Substitutions in a minibinder against a folate receptor-like protein

Our starting design is a 63-residue minibinder that sets two helices and the loop after them against a folate receptor-like domain-containing protein from Autobranchia. All structures and binding effects here are computed, not measured.

Target sequence: MDTLVKTSLFSGICSLVTLPYVVAETIGIQELQFCTFFNNRGPKPQPNLRNCTWFGKNSCCMQEEIDAEFSTMKPIPGASLTCQRYTNYFLCYICAPYQNSFYIRERLTVCEEFCDAWYDACRSAILKGSVISSLHKNGRDFCRSRSYEVDTVANQKCYMYDPQMKSMAPREQYFRFYSGLLTFIMLLVYVS

Starting design: QDRDDEEREARRRFKRALRKLQKNDGGGFDNKELREEYLKALRPFFYYRFPFFYDDDDDDFFR

This is the structural model for those sequences.
Amino acid sequence: MDTLVKTSLFSGICSLVTLPYVVAETIGIQELQFCTFFNNRGPKPQPNLRNCTWFGKNSCCMQEEIDAEFSTMKPIPGASLTCQRYTNYFLCYICAPYQNSFYIRERLTVCEEFCDAWYDACRSAILKGSVISSLHKNGRDFCRSRSYEVDTVANQKCYMYDPQMKSMAPREQYFRFYSGLLTFIMLLVYVS
Amino acid sequence: QDRDDEEREARRRFKRALRKLQKNDGGGFDNKELREEYLKALRPFFYYRFPFFYDDDDDDFFR
């Protein structure tokens, strides 16, 4: 009976044809994303990002905006490379395409898991003349002292950079930041 | 609280400049005057938004 063979072939063809639609609908669901930091504009591909590169496929920020952010930042005195790395991860929250879930009414919610990792990385650095570990007892306190709200990553309403996903471009990110910091430090030592 | 008032004013200027930029549907970055006005407003907002990265005796030259 030709009908059973046609039904099997039709089912296989439908599966192949419907796969792109399912992928497109999944991607289209992300159209609910908007950049609350930037007057609710839509995120866009930014393939030429030099910072926050893991957002390059879909970013709320442009490189000139990142340049403005990073050019106004000074290294925290005594910050280790890991401390500077986590500080850079934090500054990239303005680029997250899903920021409408964690940046609401000009309030930033940071995941406690990120705050803990950031605090642990920076605990020996000096902020306002005091060692960070003497000012704050944990990552939650560290983030809250800067008026950030804190939530758990499980609630999916806070900013998190997953260290397990750092493998996307971990060494190039470290090298660019580290090279800039080393160049600045070397210039200070050389001139003194 | 003076810092909170300054942050609110900096945010207001940033948002105003951003609205002008967005009216040109992303083409505002190609307009030199709009781009410069926007970036000039954005930098002070970052300064007040991230206070724990700056010392009060930071040189204004970097602003």

The binder's first helix lies against target F37, F38, N39 and E106, and its second runs along target E64, E65, A68 and E69. The loop that follows brings binder F50, F52, F53 and Y54 to a largely hydrophobic surface that includes target M73, F90 and W118.

1. Does F14R, in the first helix, disrupt the binder's association with the target? No, it is predicted to promote association. The phenylalanine rested on target F37 and F38. Arginine still touches F37, hydrogen-bonds to its backbone and forms a salt bridge with target E106, while binder R11 loses its own bridge there. A long, positive side chain seems to suit a spot bordered by both a ring and an acid. This variant becomes the current lead.

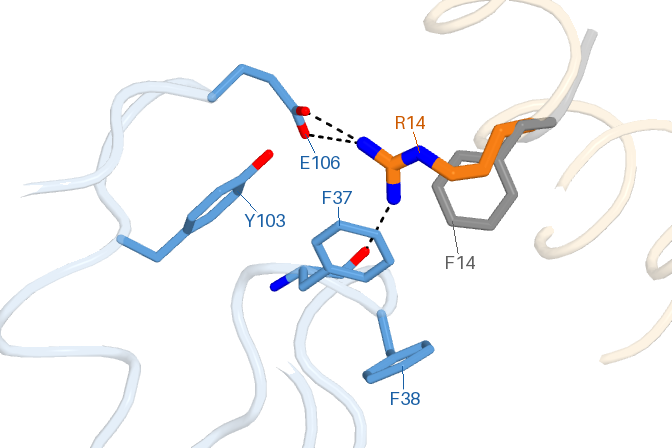
F14R beside target F37, F38, Y103 and E106, with the old side chain gray, the new one orange and target residues blue. Throughout, dashed lines are the polar contacts of just the one model drawn; some don't hold up in repeat predictions, and the text doesn't count them.

2. Is the pair F45K and R63W beneficial, detrimental or neutral? Strongly detrimental, by prediction. In the second helix, F45 lay against target F37. Lysine keeps that contact and reaches target Y103 and E106, but the binder shifts and its R14 loses hold of F37. Binder position 63 has no lasting contact before or after. Suspicion therefore falls on the lysine, though the substitutions are not tested separately. Neither is kept.

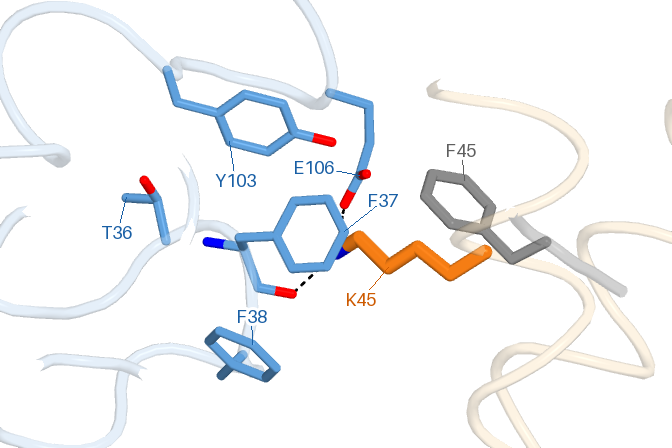
F45K with target F37, F38, Y103 and E106.

3. Do the loop substitutions F50M and F53L together weaken or strengthen association? They strengthen it in the model. Binder position 50 keeps target F90 and trades M73, Y93 and Y148 for L91 and W118. Position 53 trades target I76 for L91, retaining M73, T87 and a backbone hydrogen bond with K74. Slimmer hydrophobic side chains may fit here better than two rings, although this trial cannot divide the credit. Both join F14R in the current lead.

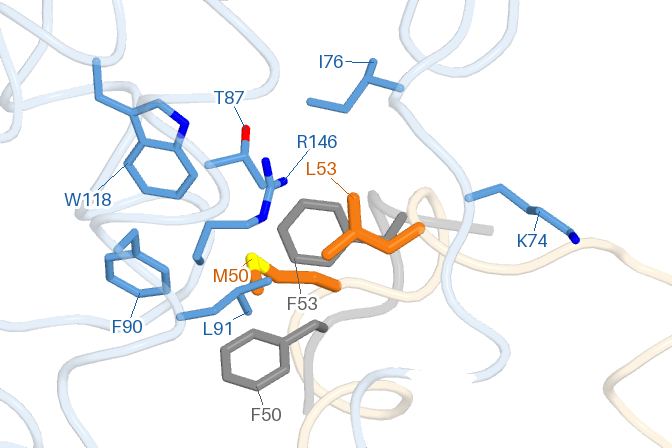
F50M and F53L among target K74, I76, T87, F90, L91 and W118.

4. Does R11Q, in the first helix, disrupt association? No, predicted association is essentially unaffected. Glutamine leans on target E106 as arginine does. In the current lead R11 makes no salt bridge there, which may be why its charge is dispensable. The lead is unchanged.

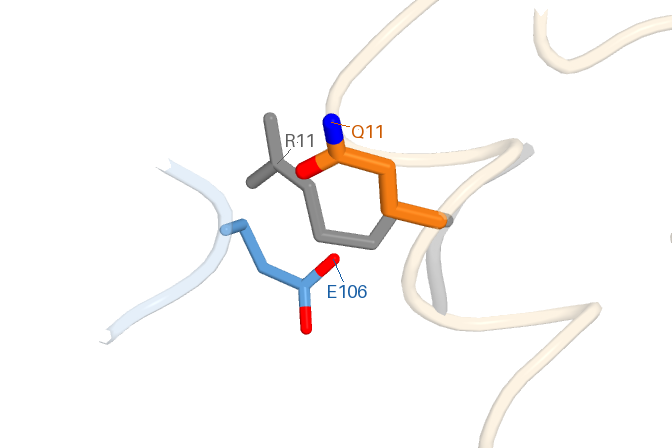
R11Q next to target E106.

5. Which label fits F52E in the loop: beneficial, detrimental or neutral? Neutral, as computed. The ring touched target I76, L127 and R146. Glutamate keeps the first two contacts and forms a salt bridge with R146, perhaps making up for its smaller hydrophobic surface. The current lead keeps F52.

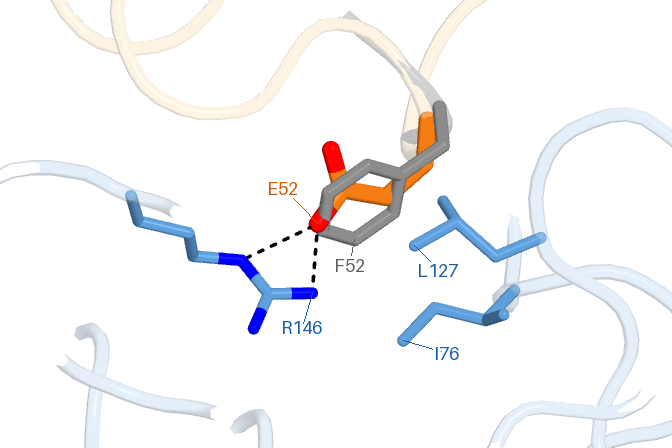
F52E with target I76, L127 and R146.

6. Does F45Y, in the second helix, weaken or strengthen association? It is predicted to do neither. The ring stays on target F37, and its new hydroxyl hydrogen-bonds to target Y103. Nearby binder residues gain some contacts and lose others, so an added hydrogen bond need not mean a net gain. F45 stays.

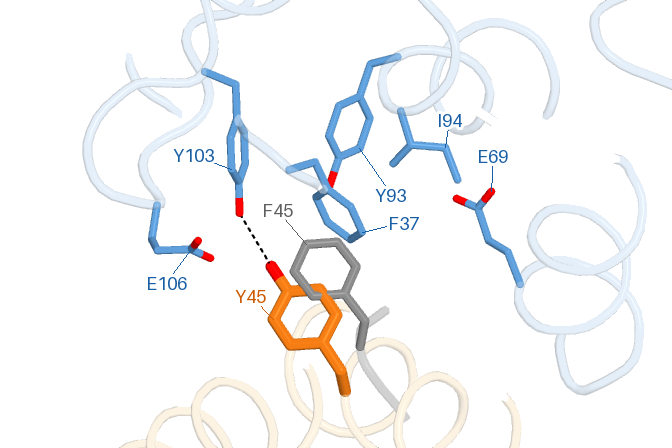
F45Y near target F37, Y93, I94 and Y103.

7. Does R11F disrupt association? Yes, the model gives weaker binding. Phenylalanine still touches target E106, but a nonpolar ring is plausibly a poorer neighbor for a carboxylate than a polar side chain is. Farther away, binder L39 and Y54 lose contact with target E64 and T72, respectively. The substitution is dropped.

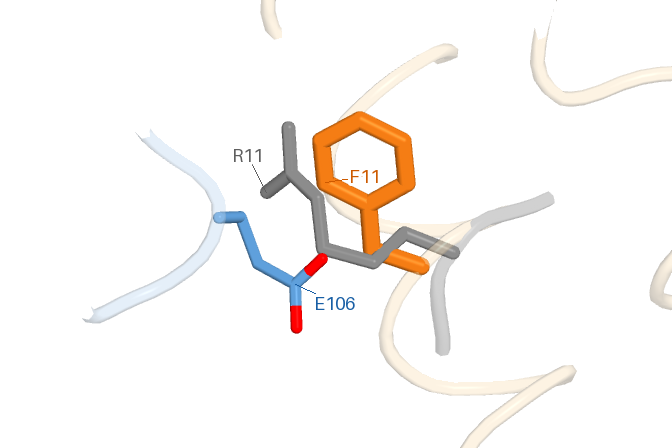
R11F next to target E106.

8. Is the reversal R14F beneficial, detrimental or neutral? Detrimental, in the prediction. The restored ring touches target F37, but it can supply neither the hydrogen bond to that backbone nor the salt bridge to target E106. This supports the idea that those polar contacts explain arginine's advantage. R14 remains.

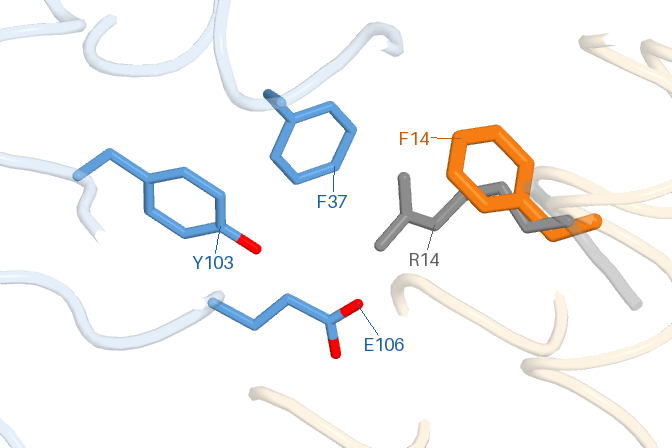
R14F with target F37, Y103 and E106.

9. Does R49Y, at the end of the second helix, weaken or strengthen association? Neither, according to the model. Arginine lay against target S147 and Y148, whereas tyrosine touches only Y148. The S147 contact apparently matters little, and the current lead stands.

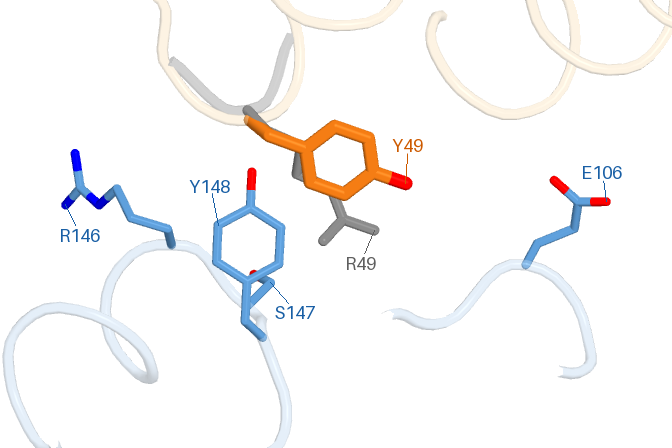
R49Y near target E106, R146, S147 and Y148.

10. Does R43A, in the second helix, disrupt association? No, computed binding is about the same. Arginine rested on target A68, while alanine only grazes A68 and E69. Binder F46 gains contact with target F70, and binder Y54 hydrogen-bonds to the E69 backbone. Either these compensate or the long side chain contributed little. The substitution is not carried forward.

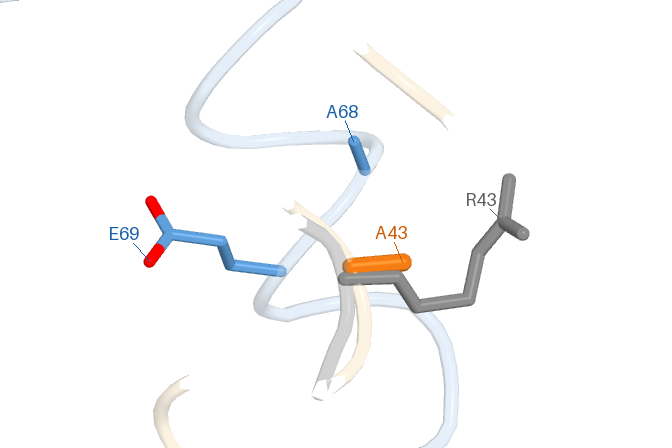
R43A beside target A68 and E69.

11. Would you call R49K beneficial, detrimental or neutral? The prediction is neutral. Lysine keeps the charge but gives up arginine's packing against target S147 and Y148, merely brushing R146 and Y148. With tyrosine also tolerated, this position appears undemanding. The current lead keeps R49.

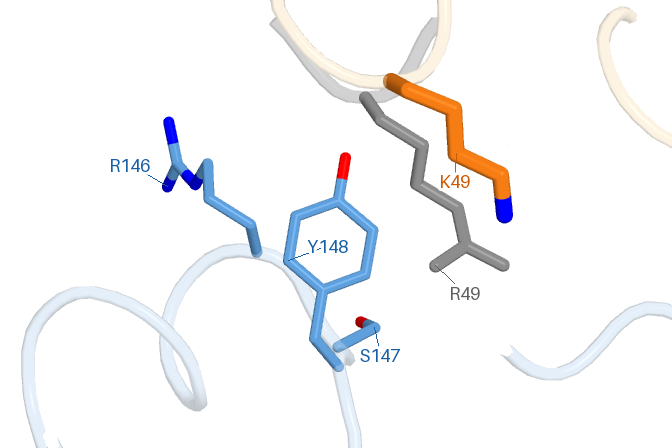
R49K with target R146, S147 and Y148.

12. Does Y54L, in the loop, weaken or strengthen association? It greatly weakens predicted association. Tyrosine lay against target T72 and M73, whereas leucine finds no stable contact, and new contacts from binder R49 and F52 do not make up the difference. Hydrophobicity alone seems insufficient here, and the reach or flat face of tyrosine probably matters. Y54 is retained.

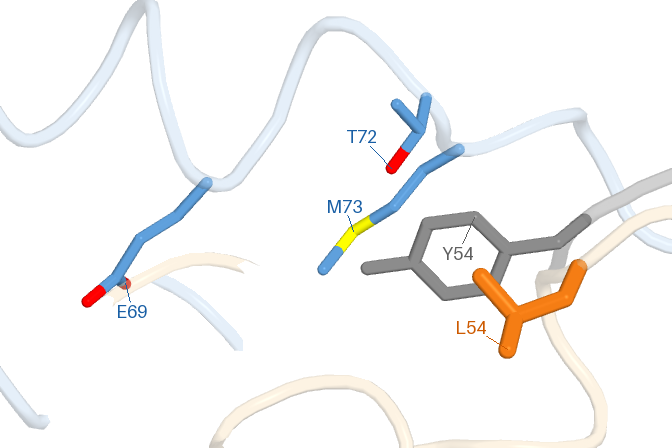
Y54L near target E69, T72 and M73.

13. Does R11N disrupt association? No, modelled binding is about level, although asparagine scarcely reaches target E106, on which arginine rested. The hydrogen bond from the binder's K15 side chain to target N39 disappears, as it does with both R11Q and R11F, so that loss alone cannot explain the cost of phenylalanine. Polarity is the likelier distinction. R11 stays.

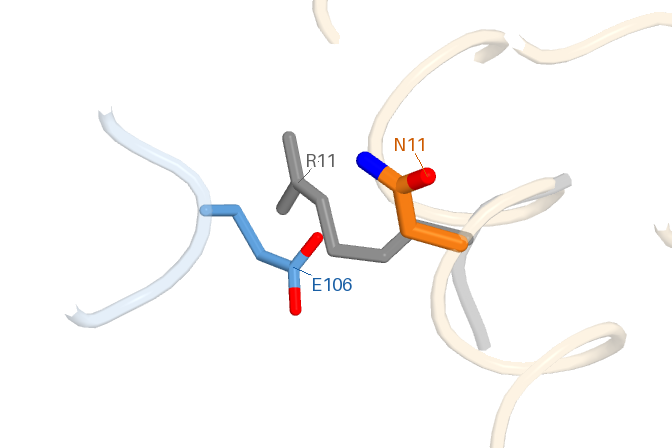
R11N next to target E106.

14. Is the loop reversal L53F beneficial, detrimental or neutral? It is computed to be detrimental. The ring keeps target M73, T87 and the backbone bond with K74, but swaps L91 for W118. Binder F46 also loses target L91 and Y93, suggesting that the added bulk disturbs neighboring packing. Leucine thus earns its place when M50 is present, and it is kept.

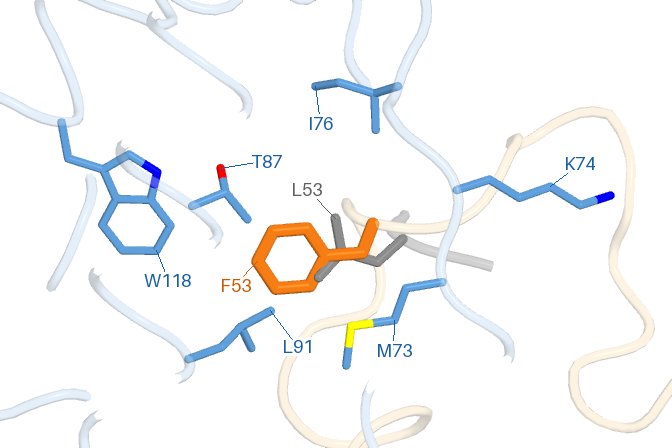
L53F among target M73, K74, T87, L91 and W118.

15. Does F52A weaken or strengthen association? It is predicted to weaken it. Phenylalanine packed against target I76, L127 and R146, while alanine only skims that region. Since glutamate is tolerated, the position seems to need reach more than an aromatic ring. The current lead is unchanged.

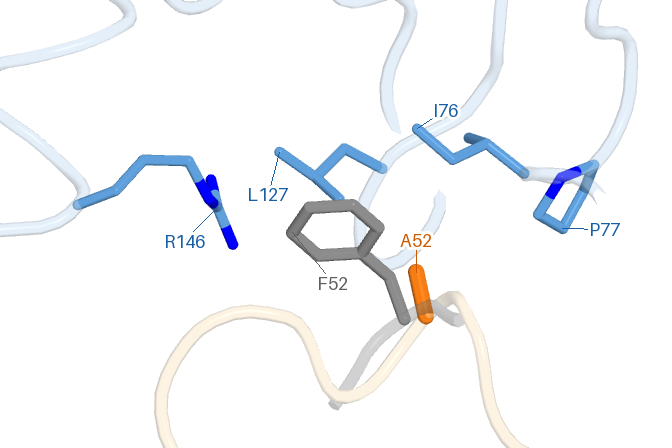
F52A with target I76, P77, L127 and R146.

The best design overall comes from trial 3 and carries F14R, F50M and F53L. It is predicted to bind better than the starting design, and its interface is modelled with confidence.

Final design: QDRDDEEREARRRRKRALRKLQKNDGGGFDNKELREEYLKALRPFFYYRMPFLYDDDDDDFFR

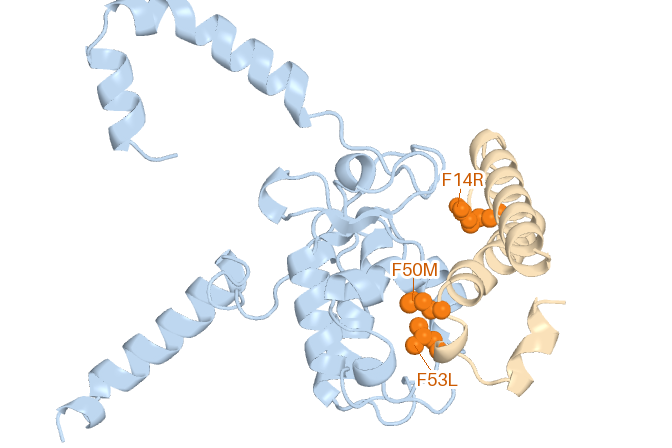
The final complex, with the target pale blue, the binder pale orange and the side chains from F14R, F50M and F53L as orange spheres.

What, then, does this target want from a binder? The predictions favor arginine at binder position 14, where it can engage both target E106 and the F37 backbone. In the binder's loop, they favor tyrosine at 54 against target T72 and M73, leucine at 53 against target M73, T87 and L91, and a side chain at 52 long enough to reach target I76, L127 and R146. Methionine at 50 accompanies that leucine, though its own contribution is untested. Either phenylalanine or tyrosine serves at binder position 45, position 11 prefers a polar residue, and 43 and 49 tolerate the changes tried. The predictions argue against phenylalanine at 11, 14 or 53 and alanine at 52, and most strongly against leucine at 54 and the pairing of F45K with R63W.